# Designing a minibinder against a DUF1573 protein

The target is a DUF1573 domain-containing protein from a Saprospirales bacterium.

Target sequence: MKFISTILAISILLQISNAQTGLDMMKFEYETYNLGPINKGEKREFSYTFTNVGKEDIQIDLVSGCDCTTLDWTRLPIKPSGTGTIEVIFDSTEKEDSESVDIDIYLKNINPKTGHPMFKIIDYSFELVKE

Starting binder sequence: DRERRRERRKIREMAEKIKRLVEAIRWINDEIREGEGREEAEDQRRRLKRRLYRMAVKFVRRARKYGMFDESVIRLLYEILQVLAR

Predicted starting complex, target first:
Amino acid sequence: MKFISTILAISILLQISNAQTGLDMMKFEYETYNLGPINKGEKREFSYTFTNVGKEDIQIDLVSGCDCTTLDWTRLPIKPSGTGTIEVIFDSTEKEDSESVDIDIYLKNINPKTGHPMFKIIDYSFELVKE
Amino acid sequence: DRERRRERRKIREMAEKIKRLVEAIRWINDEIREGEGREEAEDQRRRLKRRLYRMAVKFVRRARKYGMFDESVIRLLYEILQVLAR
């Protein structure tokens, strides 16, 4: 039985697959956070942390979200193997239901395939507690 | 009239975020046309369109309330409708 050759081929395919997704220079510890129960009117602070797994500096142009989401982020270029953060304050005051909330990260870095700036979408969710 | 100035500044900031969403949707449309990562790109487009719609509704309401419904806002609304219609 030739299992070693099959295991090696599968391993190589997995490495190639990971390399194909390497266009995403931002490797987040978590791209999605579940905040759990939130009482209406409550504010919750949390952060996303990512590593630059690419070969060029990451330069964040803008981090954007809804009115419910106050954002701050690493302003200096993030070198290869360096880390950056996106700090979040979620305000549940205007929320009526449990939902997921998206955060857009616009980079100055250019996608070489399209010639457009790169961007990334991350998100969080919460369960709105009603009385 | 400090509150009015603060709210007008927020409306201008919202317009800037909307412009970025419109641009990002256009970039995704280009990516889909080129066939790259179609499923991921379709998901991103759907998520951005949903956010754009929600922001556009709030933007129009607030711009009207604070007397900022001018030609630049109308032009931005045309851009919003163009990308949402696709």

Every structure here is computed rather than measured, so read each effect on binding as a prediction.

## The target's H116 loop and acidic strands

With the starting binder as the parent, the design to beat, what does W27Y + E36G do in helix 1 and the following loop?

Prediction: The pair is harmless but brings no gain, so the parent stays. Binder Y27 rests against target H116 and P117 as W27 does, suggesting that a smaller aromatic ring can serve here. Binder G36 gives up the salt bridge to target K113, while binder E31 and R47 gain contacts with target T114 and I121, respectively, which may compensate.

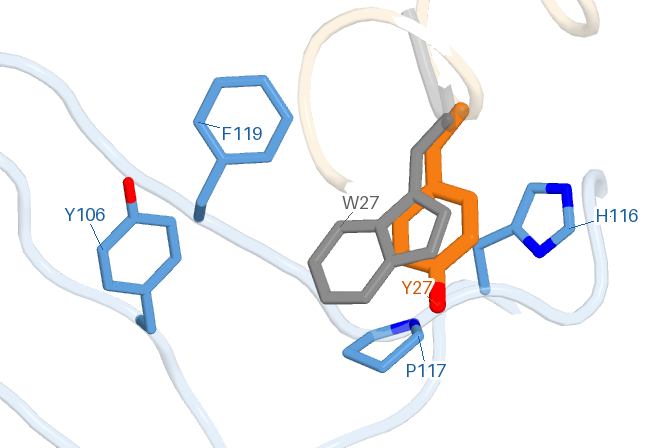
W27Y, with the old side chain in gray, the new one in orange, and target Y106, H116, P117 and F119 in blue. In every panel, a dashed line is a polar contact in that particular model; the text counts only contacts that most of the models share.

What happens when R47Y + R51H puts two rings on helix 2?

Prediction: The modelled interface deteriorates sharply, and the variant has no reliable placement. In the parent, R47 forms salt bridges with target D102 and D123, and R51 with target D104. Tyrosine is neutral and histidine mostly so, which probably leaves these acidic strand residues without their positive partners.

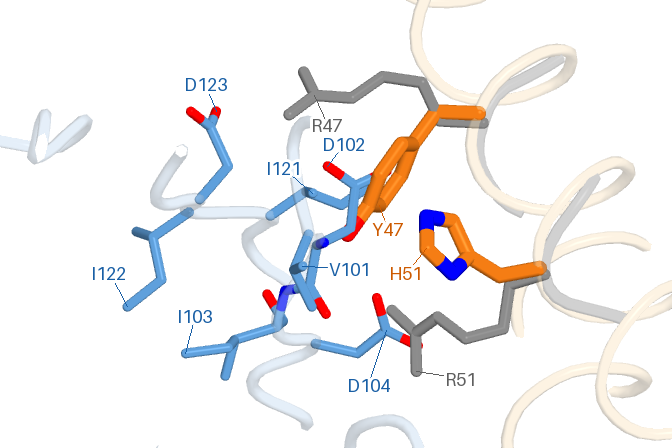
R47Y + R51H beside target D102, D104, I121 and D123.

How does W27T + R62H, with an edit in each helix, compare with the parent?

Prediction: This variant is a poorer predicted binder, and its position on the target is uncertain. The parent's W27 covers target H116 and P117, whereas its R62 has no lasting contact. Small, branched threonine cannot offer the same broad surface and is less suited to a helix, making it the likelier cause.

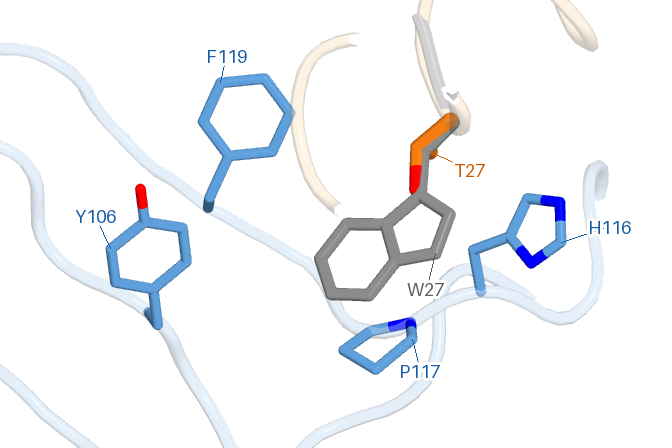
W27T with target Y106, H116, P117 and F119.

What follows from A24E + L48V, which alters a nonpolar residue on each helix?

Prediction: The pair is expected to be very harmful, with no dependable binding arrangement. In the parent, A24 just grazes target Y106, and L48 lies against target F119 and I121. Glutamate may force a charge into a tight space, while the shorter valine may fall short of the hydrophobic patch. Either could account for the loss.

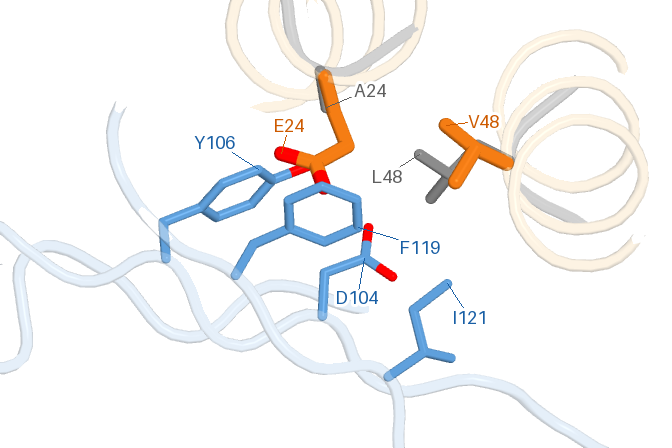
A24E + L48V near target D104, Y106, F119 and I121.

## Around target Y106 and D104

How does the binder respond to R20D + R50V, which removes an arginine from each helix?

Prediction: It becomes a far poorer predicted binder that cannot be placed with confidence. The parent's R20 pairs with target D61 and leans on target L62 and Y106, while its R50 has no regular partner. Aspartate would shorten the reach of binder position 20 and set a negative charge near target D61, a plausible double cost.

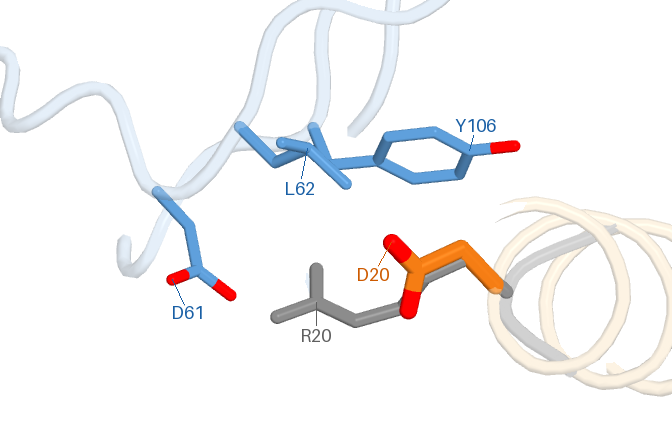
R20D beside target D61, L62 and Y106.

And if the edits are R20I + R47H?

Prediction: The modelled interface deteriorates greatly, leaving no trustworthy view of the new contacts. Isoleucine is hydrophobic, but its short, branched shape may not span target L62 and Y106 as binder R20 does. Histidine, meanwhile, is unlikely to reproduce binder R47's salt bridges to target D102 and D123.

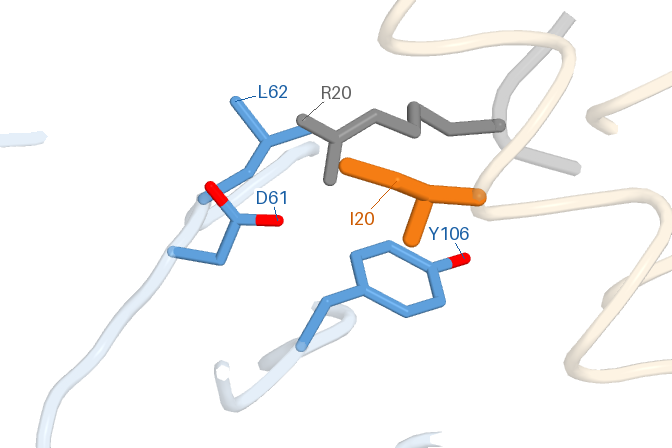
R20I with target D61, L62 and Y106.

What comes of Q44F + R51M + R54N, all along helix 2?

Prediction: The set is predicted to be strongly harmful, and no clear docking emerges. In the parent, Q44 touches target F119 and I121, R51 pairs with target D104, and R54 with target E99. Phenylalanine might suit the hydrophobic patch or crowd it, but its effect cannot be separated from the removal of two positive charges.

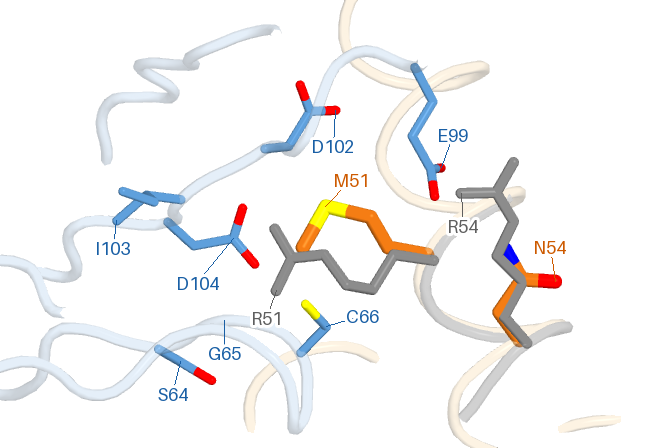
R51M + R54N near target G65, E99, D102 and D104.

Where does W27S + R51Y, taking a ring from helix 1 and adding one to helix 2, leave the design?

Prediction: It is a much poorer predicted binder, with an unresolved orientation. Serine has little surface to replace binder W27 against target H116 and P117, and tyrosine lacks the charge that binder R51 offers target D104. Two separate parts of the interface probably weaken together.

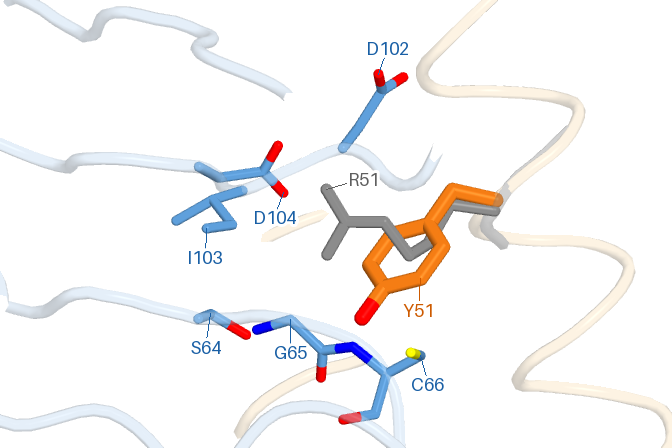
R51Y beside target S64, G65, D102 and D104.

What is the effect of E23S + R62H, which replaces a charged residue on each helix?

Prediction: The modelled interface improves, and this variant becomes the parent. Neither position holds a steady contact before or after. Elsewhere, binder E40 gains a salt bridge to target K120, while binder R20 and K58 lose theirs to target D61 and D67. These contacts do not readily explain the gain.

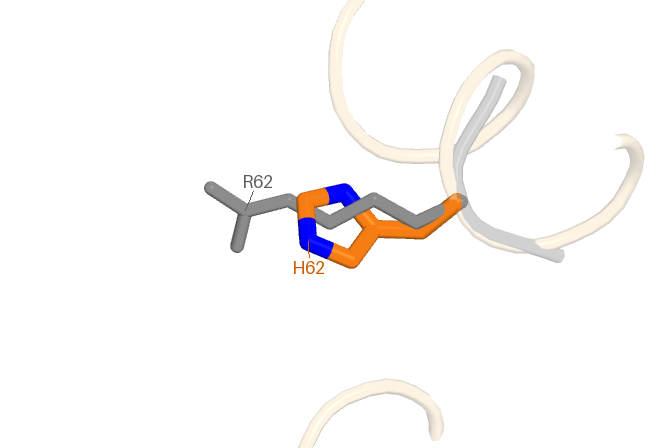
R62H, with no target residue near enough to be drawn.

How does R20F + G37A, in helix 1 and the loop after it, fare against this parent?

Prediction: The pair is predicted to be helpful and is carried forward. Binder F20 keeps the arginine's contacts with target L62 and Y106 and also lies against target D61. A flat, nonpolar ring plausibly suits the leucine and tyrosine there. Binder W27 now reaches target F119, and binder R51 hydrogen-bonds to the backbone of target S64. Binder A37, like the glycine before it, has no steady partner, though it may contribute by stiffening the loop.

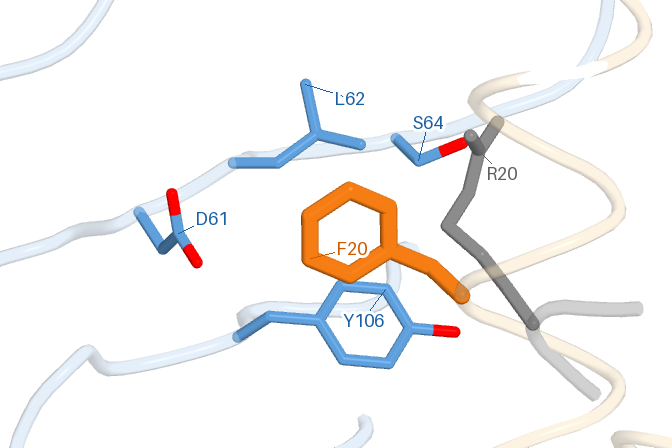
R20F among target D61, L62, S64 and Y106.

What does L21F + E36G + R51A do across both helices and their connecting loop?

Prediction: The modelled interface deteriorates severely, and the binder shifts. Its F21 presses on target D104 and I121, where L21 only skims target D104 and Y106. Binder A51 loses the arginine's hydrogen bonds to target S64 and salt bridge to target D104, and binder F20 leaves target D61 and L62. The added ring apparently cannot make up for the lost polar network.

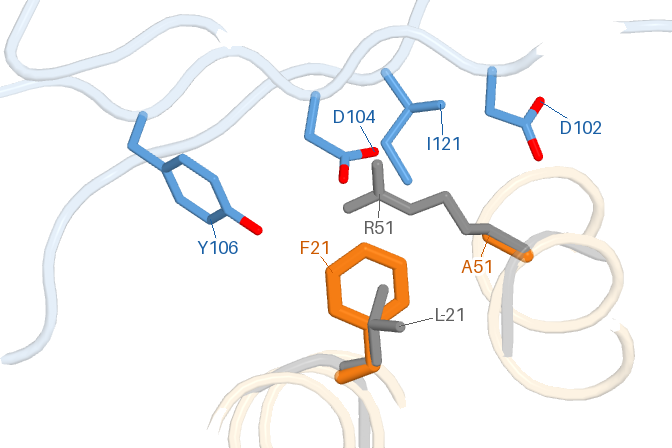
L21F + R51A near target D102, D104, Y106 and I121.

What about F20W + L48Q, a larger ring on helix 1 and an amide on helix 2?

Prediction: The result is a far poorer predicted binder, without a convincing fit. Tryptophan may be too bulky for binder F20's place against target D61, L62 and Y106. Equally, glutamine puts a polar group where binder L48 meets target F119 and I121, so the ring cannot be judged alone.

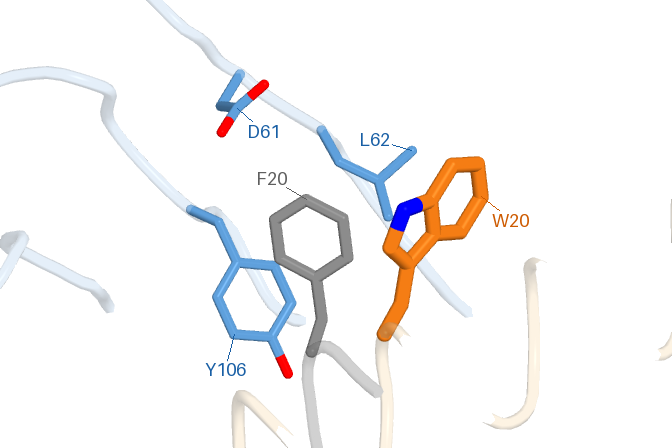
F20W with target D61, L62 and Y106.

## The target strand from D61 to S64

Does K17Q + H62R, which edits helix 1 and restores an arginine on helix 2, change the picture?

Prediction: Modelled binding is essentially unchanged, and the parent is kept. Its K17 only brushes target L62, S64 and G65, whereas the variant's Q17 settles against target S64 with a hydrogen bond. Binder R62 adds a salt bridge to target D67 that H62 lacks. Extra contacts do not necessarily make a better predicted binder.

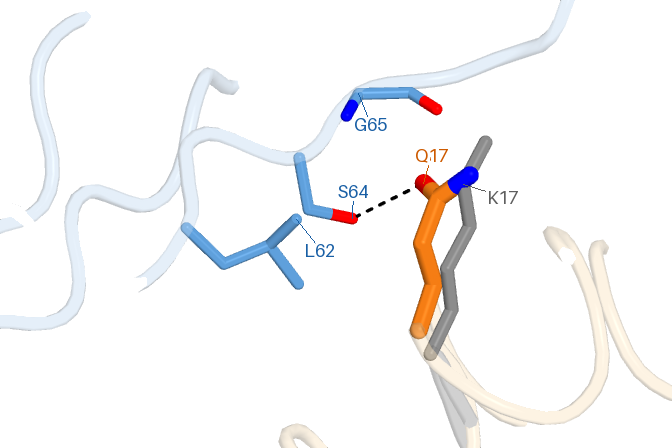
K17Q beside target L62, S64 and G65.

How do the modest chemical changes of F20Y + E31N play out on helix 1?

Prediction: They are expected to be highly harmful, and the bound arrangement becomes uncertain. Tyrosine adds a hydroxyl where binder F20 meets target D61, L62 and Y106, perhaps without a suitable partner. The parent's E31 touches target T114 and hydrogen-bonds to target H116, which the shorter, neutral asparagine may fail to reach.

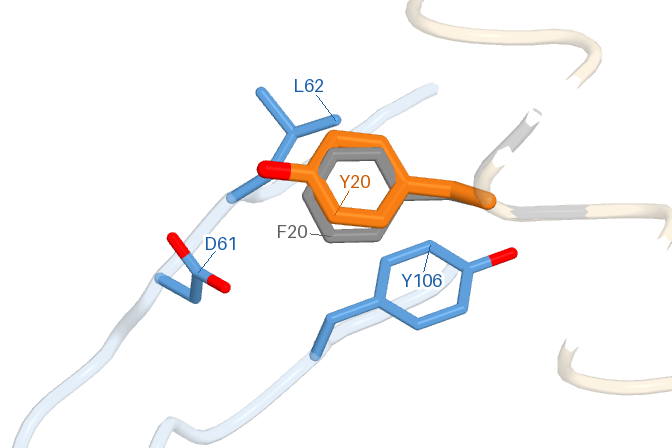
F20Y near target D61, L62 and Y106.

What happens with E16L + K17Q, at neighbouring positions on helix 1?

Prediction: This is a better predicted binder, and it takes over as the parent. Binder Q17 again replaces the lysine's glancing contacts with a hydrogen bond to target S64, while binder R51 loses its bond to that residue's backbone. Binder position 16 has no stable contact either way. Since K17Q brings no net gain alongside H62R, leucine may matter here, perhaps by stabilizing the helix or removing negative charge near an acidic target.

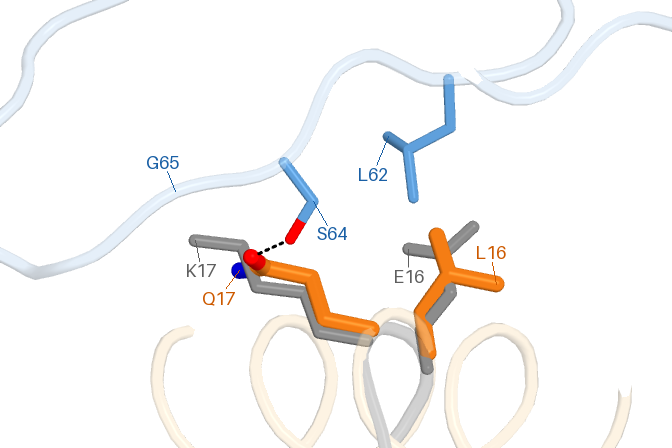
E16L + K17Q with target L62, S64 and G65.

What does K10D + L21K achieve by rearranging charge along helix 1?

Prediction: The modelled interface deteriorates by a wide margin. Binder position 10 remains without a steady partner, but binder K21 turns the leucine's faint contacts into a hydrogen bond with target S64 and a salt bridge with target D104. Binder S23 and W27 also gain contacts, while binder Q17, D30 and Q44 lose their packing against target S64, H116 and F119, respectively. Lysine may compete with binder R51, or be costly to bury.

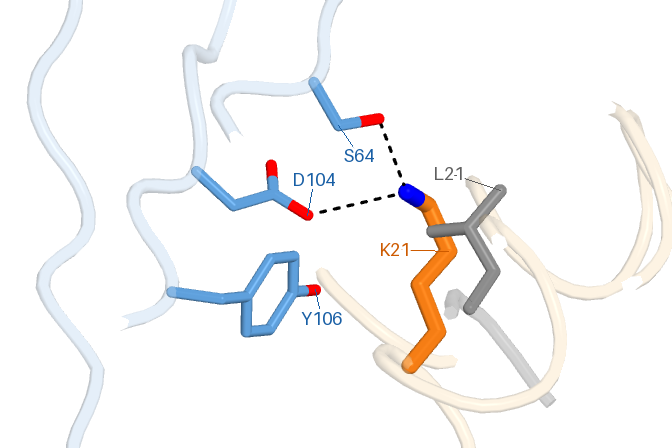
L21K beside target S64, D104 and Y106.

## The target surface from T114 to I121

How does W27F + K58L + F69M, spread over both helices and a later loop, turn out?

Prediction: The combination is predicted to be very harmful, with no well-defined complex. The parent's W27 spans target H116, P117 and F119, and its K58 pairs with target D67. A smaller ring and a lost charge could both matter. Binder F69 has no consistent target contact, but replacing it might disturb the binder's own fold.

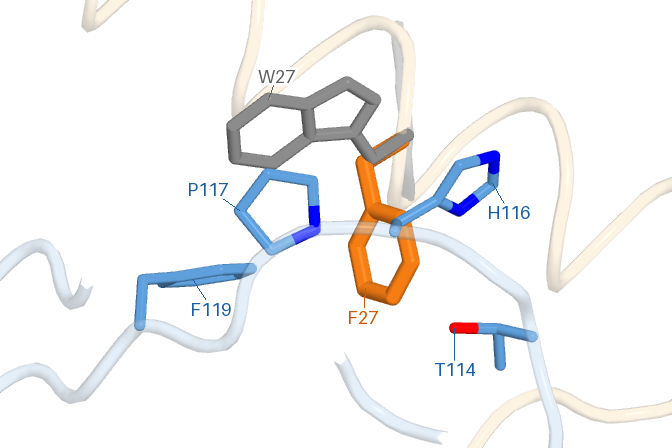
W27F with target T114, H116, P117 and F119.

What results from E36W + Q44D + R54Q, in the connecting loop and helix 2?

Prediction: The modelled interface improves, and all three edits are kept. Binder W36 rests on target T114, which E36 hardly reaches, and binder D44 retains the glutamine's contacts with target F119 and I121. Binder Q54 gives up the salt bridge to target E99, while binder E31 takes over from binder D30 against target H116. Fuller coverage of the target loop may explain the gain, though no edit is tested alone.

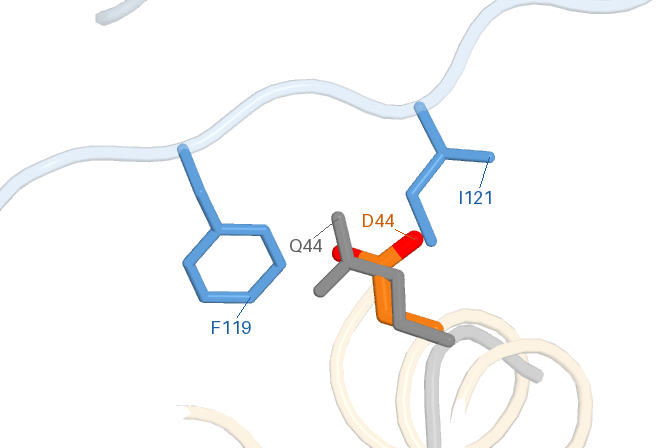
Q44D beside target F119 and I121.

## The interface as a whole

The best design carries E16L + K17Q + R20F + E23S + E36W + G37A + Q44D + R54Q + R62H. It is a far better predicted binder than the starting design, with a confidently modelled interface.

Final binder sequence: DRERRRERRKIREMALQIKFLVSAIRWINDEIREGWAREEAEDDRRRLKRRLYQMAVKFVRHARKYGMFDESVIRLLYEILQVLAR

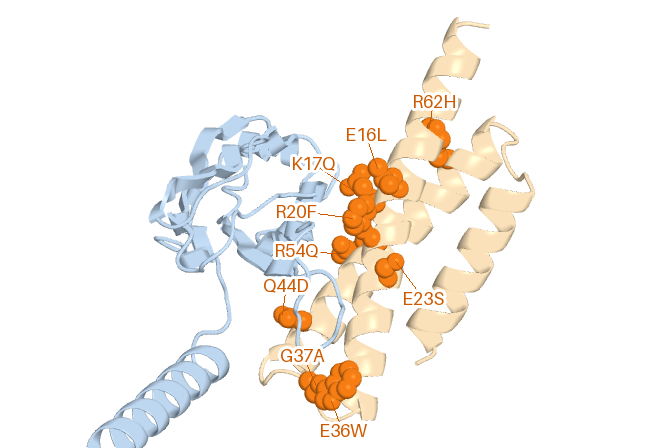
The whole final complex, with the target in pale blue, the binder in pale orange, and side chains that differ from the start as orange spheres.

The predictions favor a binder that covers the target's nonpolar patches and meets its acidic strands with positive charge. Because every variant combines edits, the preference at each position is an inference.

On helix 1, they favor phenylalanine at binder position 20 against target L62 and Y106, and a broad aromatic ring at position 27 against target H116, P117 and F119. Tryptophan fills that role, and tyrosine appears tolerated. Binder Q17 and E31 flank these rings with hydrogen bonds to target S64 and H116, and binder W36 extends the interface to target T114.

Hydrophobic side chains suit binder I28, against target F119, and binder L48, against target F119 and I121. On helix 2, the predictions also favor long, positive side chains: binder R47 for target D102 and D123, and binder R51 for target D104. The salt bridge from binder position 54 appears dispensable.

The predictions argue against replacing binder R47 or R51, shrinking position 27 to a small polar residue, making position 48 shorter or polar, or placing acids at positions 20 and 24. They also disfavor variants with lysine or phenylalanine at binder position 21, where new contacts come with the loss of established ones.